Side-chain replacements in a minibinder designed against LptC

The target is LptC, the periplasmic protein of the LPS export ABC transporter, from Pseudomonadota.

Target sequence: MINSYRLYPIVVLAVLAGASVWLERVTRSDEAGTAPATQSGPDFIAEGTRVVSFGVDGAQRYELFADRLSHFPLGDITRLEQPRLRMNNEGRETRISAEHAEVSPGGEQVELRGTVRVHRPGAANDPALSLDSETLTVWPDSYRAHTDTPVQLRRGTTRADALGMQADNLFGTLELIGKVRVNMPGRQGPAS

Starting binder sequence: DMELRLEALDDSGRRVRIYVRLPNGRYFEIYMNLKSGPLTRRTARRIARSLERIASLFDRADQ

Computed backbone of the complex, before any changes:
């Protein structure tokens, strides 16, 4: 019972693989070959985006979730809807969220907008940190962040409000800008 | 210098993973559900490069 007509499956598989590659090339070439200077809409939309980063030791370093990711060829802009970032550094989970994010080409600048929240839980010698603002711009390569919108900062039981903020070294140094108010309710009576 | 692999995670090809390996041995994975427009290798590389910079911010190199 020898079935020599099985030679056709190899040819059929090759044709199907070739057709699939060709179809993807044709559909993707429209994205690359159109007039990008006049194309202002997105060329790519994805939903339920999840990014997971790992160190050289295989340990998970962070997760980024977004409900929607859109890529705009004009300007090479990436937009995220409902971005939520979780970072795990030695058991401490820092969370960052906003309603929108816009990432410049190559990730040089990230602009967060809409109910921006940064929260880092406390540890033995480092109180919990929370920051709330309407906007936050981040420059990942220089570890800097900035906002010119009202900011509410909480560190432990201390609260501070200001009209803006600049942060260096991944929020290791914070400078509050304009009409700074500090409230330290952990003290016994401010009249003492 | 970044190495990319694009993989379909289901038979429809709508659930995809972009596996990204960096020259220093670190890596990250991008999972997404395709909604509109094709995911070209060029677009995948641009998205991965942008997200890699964000990842590096919080990694603090060598923590």
């Amino acid at each position: 019972m020898i079935n020599s007509y099985r030679l056709y499956p190899i040819v059929v598989l090759a044709v199907l693989a070739g057709a699939s590659v060709w179809l993807e090339r044709v559909t993707r070439s429209d994205e690359a070959g159109t007039a990008p200077a006049t194309q202002s809409g997105p060329d790519f939309i994805a939903e339920g985006t999840r990014v997971v980063s790992f160190g050289v030791d295989g340990a998970q370093r962070y997760e980024l979730f977004a409900d929607r990711l859109s890529h705009f060829p004009l300007g090479d802009i990436t937009r995220l809807e409902q971005p939520r970032l979780r970072m795990n550094n030695e058991g401490r989970e820092t969370r960052i969220s906003a309603e929108h994010a816009e990432v410049s080409p190559g990730g040089e600048q990230v602009e967060l907008r809409g109910t921006v929240r940064v929260h880092r839980p406390g540890a033995a010698n480092d109180p919990a940190l929370s920051l709330d603002s309407e906007t936050l711009t981040v420059w990942p390569d220089s570890y800097r962040a900035h906002t010119d919108t009202p900011v509410q900062l909480r560190r432990g039981t201390t609260r501070a409000d200001a009209l803006g903020m600049q942060a260096d070294n991944l929020f290791g140094t914070l400078e509050l800008i304009g009409k700074v108010r500090v409230n330290m309710p952990g003290r016994q009576g401010p009249a003492s | 210098d970044m190495e990319l692999r694009l993989e379909a995670l289901d038979d429809s090809g709508r659930r995809v993973r972009i596996y990204v390996r960096l020259p220093n041995g670190r890596y990250f994975e991008i999972y997404m559900n395709l909604k509109s427009g094709p995911l070209t290798r060029r677009t995948a590389r641009r998205i991965a490069r942008s997200l890699e910079r964000i990842a590096s911010l919080f990694d603090r190199a060598d923590q």

All structures and binding changes described here are computational predictions rather than laboratory measurements.

(1) The first variant changes the binder's R to W at position 26 and F to N at position 28, and is expected to enhance affinity. Both lie in strand 3, which pairs with a target strand. W26 keeps the contact with target G55 and also reaches R61. N28 gives up phenylalanine's contact with target V51 but hydrogen-bonds to S53 and Y62, plausibly suiting these hydroxyl-bearing neighbours better. This variant becomes the baseline.

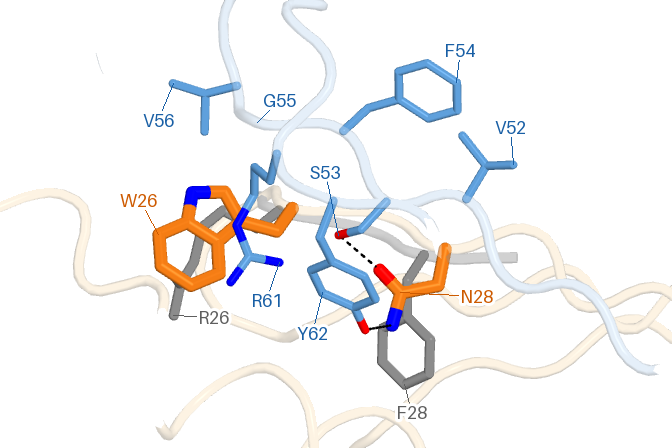
R26W and F28N near target S53, G55, R61 and Y62, with old side chains gray, new ones orange and target residues blue. Only one of the repeated predictions is pictured each time, with dashes for its possible hydrogen bonds; the text follows the consensus of the predictions, so the two can differ.

(2) Replacing R with K at position 46 and F with G at position 58, both in helix 1, is expected to reduce affinity greatly. K46 still touches target D76 but loses the salt bridge. F58 lies against target M87, I96 and F171, whereas glycine makes almost no contact, probably leaving a hydrophobic site unfilled. The baseline stands.

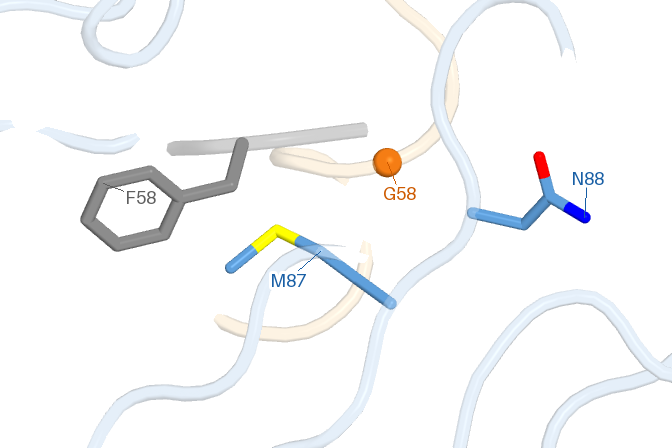
F58G near target M87 and N88, with the old binder superimposed on the new pose.

(3) With N to S at position 24 and N to K at position 33, affinity is expected to fall. Loop residue 24 only grazes target V56 in either form. K33 retains backbone pairing with target E47 but loses asparagine's additional hydrogen bond to that backbone, which may matter in this baseline. Neither replacement is kept.

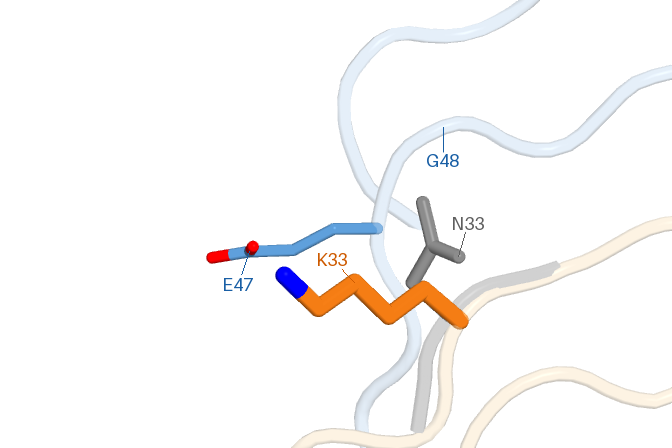
N33K beside target E47 and G48.

(4) Changing N to Q at position 28 and K to R at position 35 is expected to reduce affinity. The longer Q28 still bonds to target Y62 but loses the side-chain hydrogen bond to S53. R35 preserves the salt bridge with target E47 while approaching the like-charged R68. Either effect could be responsible, and the baseline is retained.

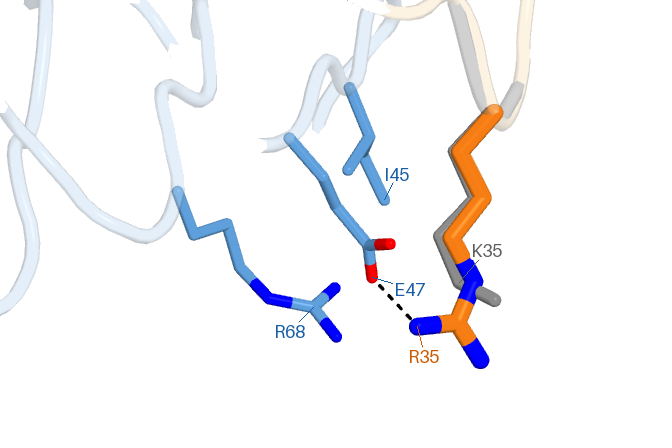
K35R with target I45, E47 and R68.

(5) Higher affinity is expected from Y to S at position 31 together with D to I at position 59. Strand residue 31 pairs with target R50 through its backbone, as before. In the helix, I59 gives up a salt bridge with target R61 and rests against Y62 as well as M87, while binder L57 gains target Y143 and F171. Better nonpolar packing may outweigh the lost charge pair. Both replacements enter the baseline.

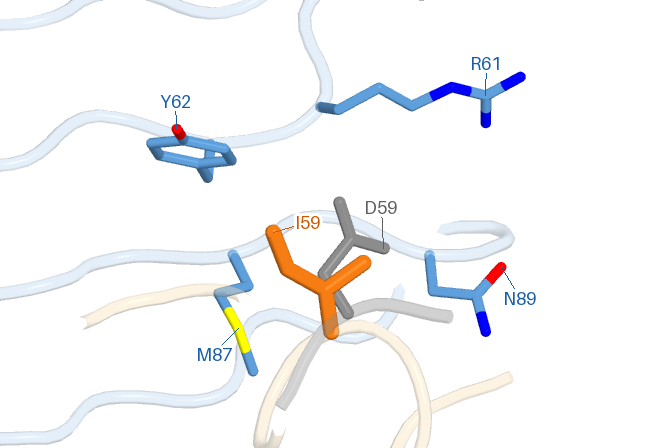
D59I among target R61, Y62, M87 and N89.

(6) The variant with E to D at position 29 and M to L at position 32 is expected to reduce affinity sharply. The shorter D29 keeps its backbone bond to target V52 but no longer reaches F54, which binder W26 also loses. L32 touches target F44, A46 and T49 as methionine does, although its branched shape may fit less well. The pair is discarded.

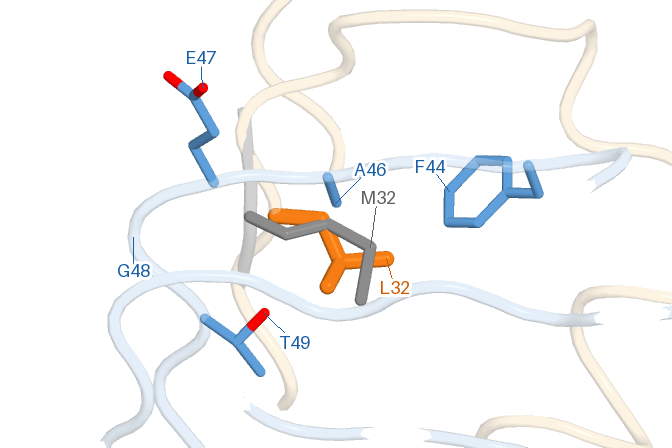
M32L facing target F44, A46 and T49.

(7) Replacing S with D at position 31 and S with A at position 50 is expected to leave affinity about the same. D31 maintains backbone pairing with target R50. In the helix, A50 loses the hydrogen bond to target T78 but still contacts T78 and V103, suggesting that the hydroxyl is dispensable. The baseline stays.

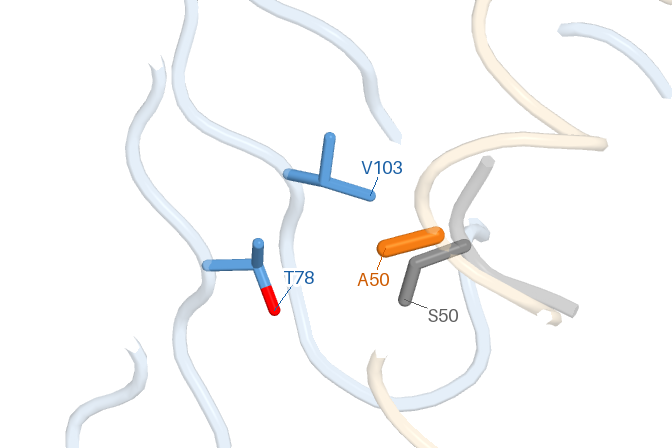
S50A next to target T78 and V103.

(8) Little change in affinity is expected from S to Y at position 36 and R to K at position 53. At the end of the strand, Y36 keeps its contacts with target I45 and adds D43. K53 reproduces arginine's salt bridge with target D141, so either cation appears adequate. Neither replacement is adopted.

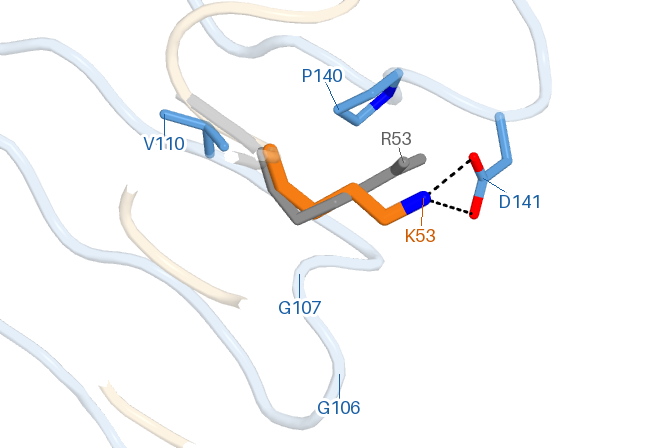
R53K near target G107, P140 and D141.

(9) With I to F at position 54 and S to N at position 56, the expected affinity is essentially unchanged. The larger F54 in the binder keeps target L80 and V110, loses V103 and reaches L64, P83, A101 and L112. N56 adds a hydrogen bond to target R61. These gains may be offset as binder W26 and E29 leave target F54. The baseline remains.

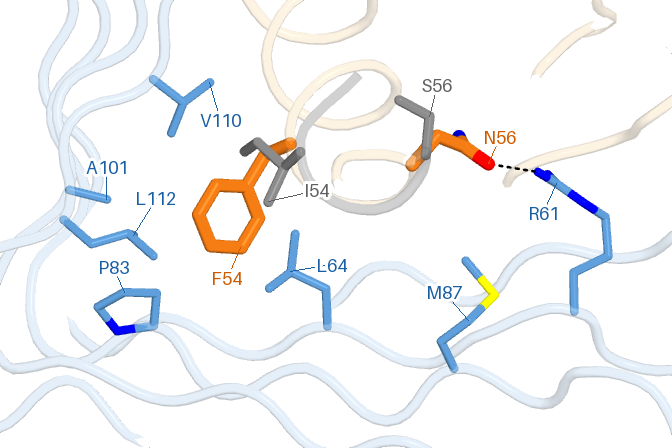
I54F and S56N with target R61, L64, A101, V110 and L112.

(10) Changing E to Q at position 29 and I to M at position 47 is expected to reduce affinity markedly. Both residues keep their target partners, V52 and F54 for Q29, and F44 and L69 for M47. However, binder M32 and L34 lose target F44, so the longer methionine may disturb packing around that ring. Removing the charge at 29 could also contribute. The variant is set aside.

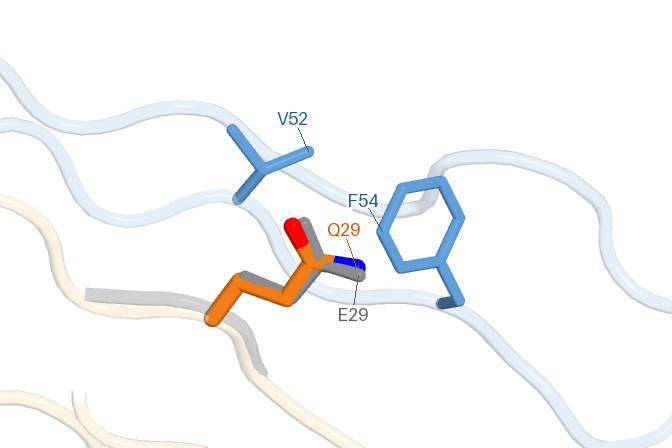
E29Q beside target V52 and F54.

(11) F to Y at position 58, combined with R to M at position 60, is expected to reduce affinity. Binder F58 contacts target M87, I96, V118, L136, V138 and F171, but Y58 retains only M87, perhaps because its hydroxyl is poorly accommodated among nonpolar groups. M60 makes new contacts, including target V138 and R144, but loses the hydrogen bond to Y143. The baseline is unchanged.

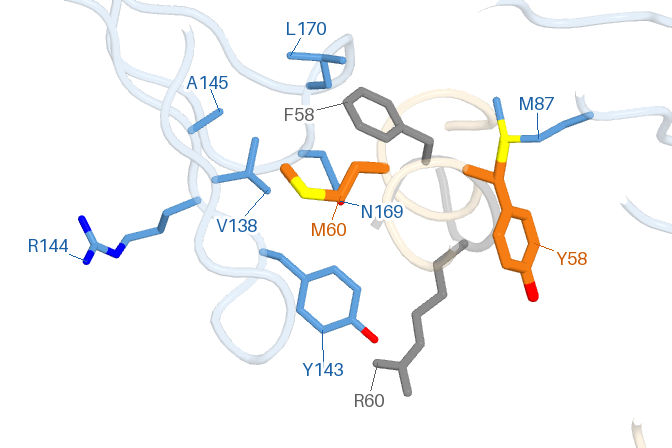
F58Y and R60M near target M87, V138, Y143 and L170, with the old binder superimposed on the new pose.

(12) Replacing S with Y at both positions 31 and 36 is expected to have little effect on affinity. Backbone pairing with target R50 and I45 persists, and Y36 again touches D43. Because tyrosine returns to 31 without evident cost, I59 is the likelier source of the predicted gain in variant 5. Both serines stay in the baseline.

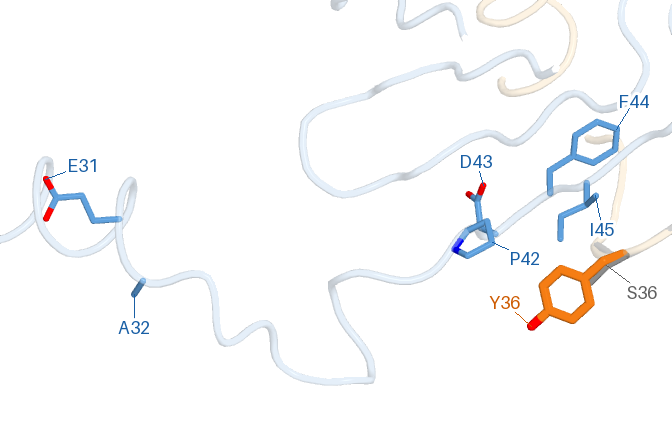
S36Y near target D43, F44 and I45.

(13) A large reduction in affinity is expected from E to L at position 52 and S to M at position 56. These helix residues have little target contact before or after, but the binder shifts, separating its N28 from target Y62, E29 from F54 and S50 from T78. The added hydrophobic side chains may favor a poorer placement. Neither is retained.

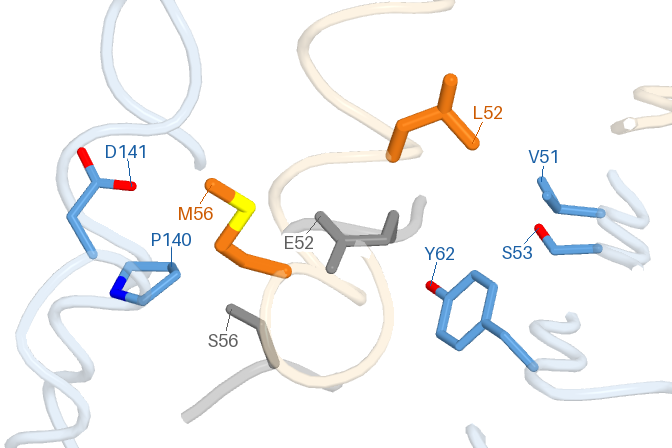
E52L and S56M near target V51, S53, Y62 and P140.

(14) The variant with Y to F at position 27 and A to L at position 61 is expected to preserve affinity. F27 keeps its backbone bond to target F54 but no longer packs against it. Near the helix end, L61 touches target F171 but loses L170. These losses appear tolerable, and the baseline carries on unaltered.

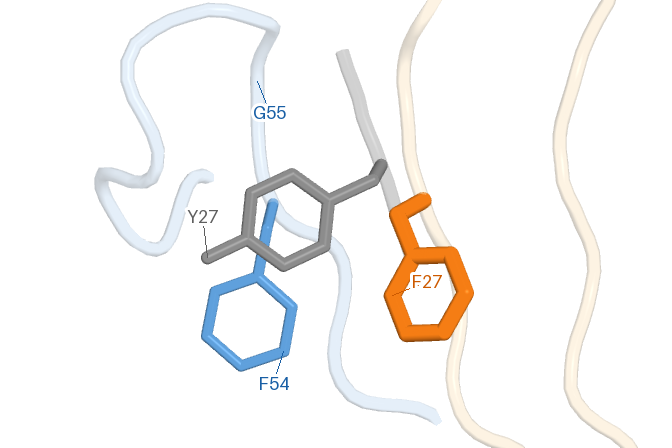
Y27F beside target F54 and G55.

(15) Changing S to N at position 36 and R to F at position 49 is expected to reduce affinity. N36 still meets target I45, and F49 still meets G106, so their own contacts do not explain the result. Binder L57 loses target Y143 and F171, which may reflect a less favorable seating of the helix. The baseline is kept.

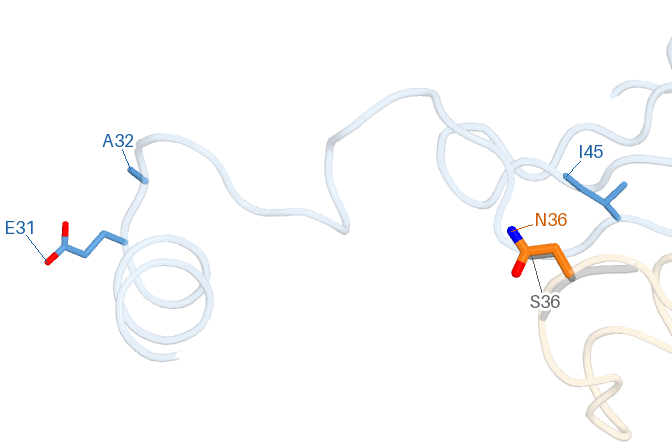
S36N with target E31, A32 and I45.

(16) With S to Y at position 36 and R to P at position 60, lower affinity is expected. Y36 behaves as in variants 8 and 12, making proline the likelier cause. P60 touches target L170 but loses both packing and hydrogen bonding with Y143, and its ring may distort the helix. The pair is not carried forward.

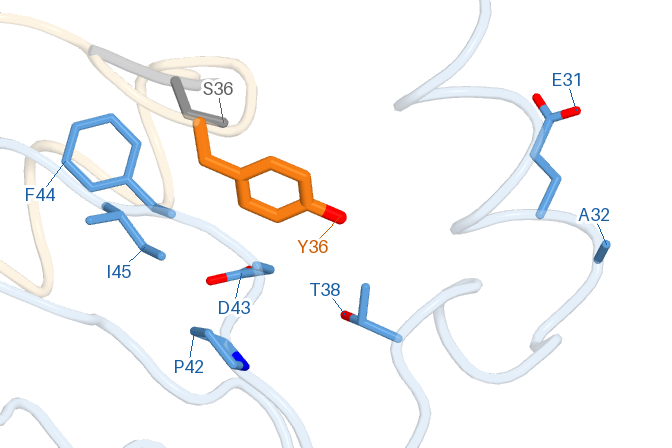
S36Y near target P42, D43 and I45.

(17) No appreciable change in affinity is expected from S to D at position 31 and N to K at position 33. Both keep their backbone bonds, to target R50 and E47 respectively. Unlike in variant 3, the baseline's N33 has no additional hydrogen bond to lose, which may explain the tolerance. The baseline holds.

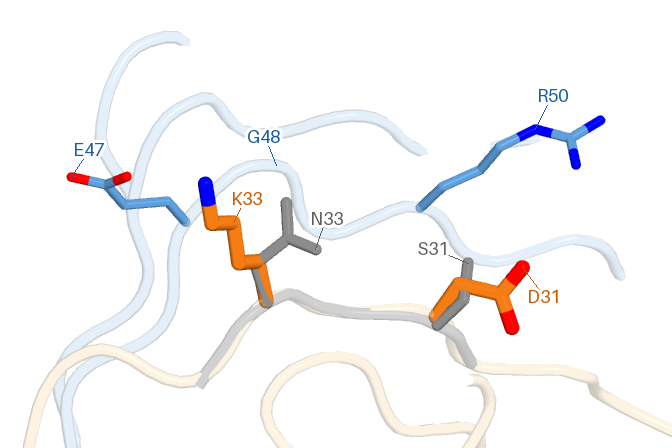
S31D and N33K along target E47, G48 and R50.

(18) Replacing N with H at position 28 and R with P at position 60 is expected to reduce affinity substantially. H28 bonds to target S53 but merely rests against Y62, and P60 again loses target Y143. The drop exceeds that in variant 16, suggesting an added cost from histidine. Both replacements are discarded.

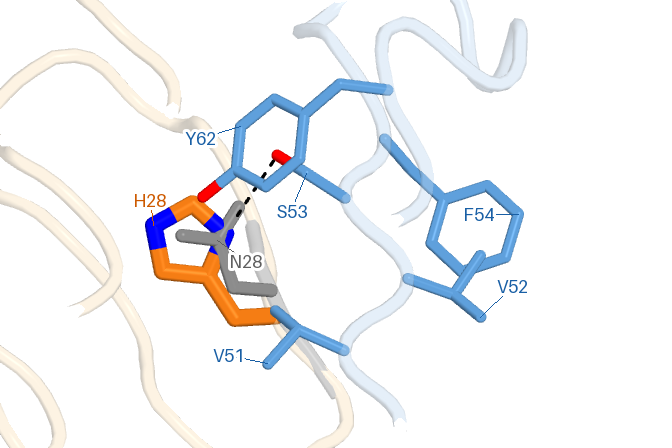
N28H near target V51, S53 and Y62.

The best design overall is variant 5, which carries W26, N28, S31 and I59 and is predicted to bind far better than the starting design, with a confidently modelled interface.

Final binder sequence: DMELRLEALDDSGRRVRIYVRLPNGWYNEISMNLKSGPLTRRTARRIARSLERIASLFIRADQ

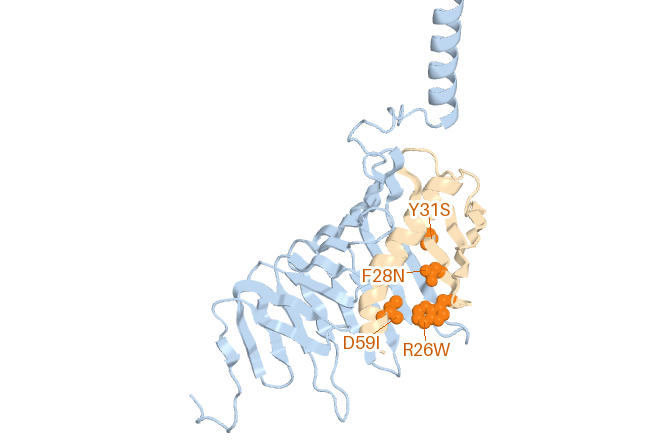
The final complex, with the target pale blue, the binder pale orange and side chains that differ from the start as orange spheres.

Against LptC, the predictions favor a binder strand whose backbone pairs with target I45 to F54. Along it, they favor tryptophan at 26 together with asparagine at 28, which bonds to both target S53 and Y62. Binder E29 against target F54, and M32 and I47 around target F44, are best retained, although each was replaced only as part of a pair. Positions 31 and 36 accept small or aromatic side chains.

On the helix, the predictions favor nonpolar residues at 54, 57, 58 and 59, particularly phenylalanine in the hydrophobic site at 58 and isoleucine against target Y62 and M87. They also support a cation at 53 for target D141, and arginines at 46 and 60 for target D76 and Y143. Combinations that put glycine or tyrosine at 58, proline at 60, phenylalanine at 49 or hydrophobic residues at both 52 and 56 are disfavored, and extra contacts alone do not ensure higher predicted affinity.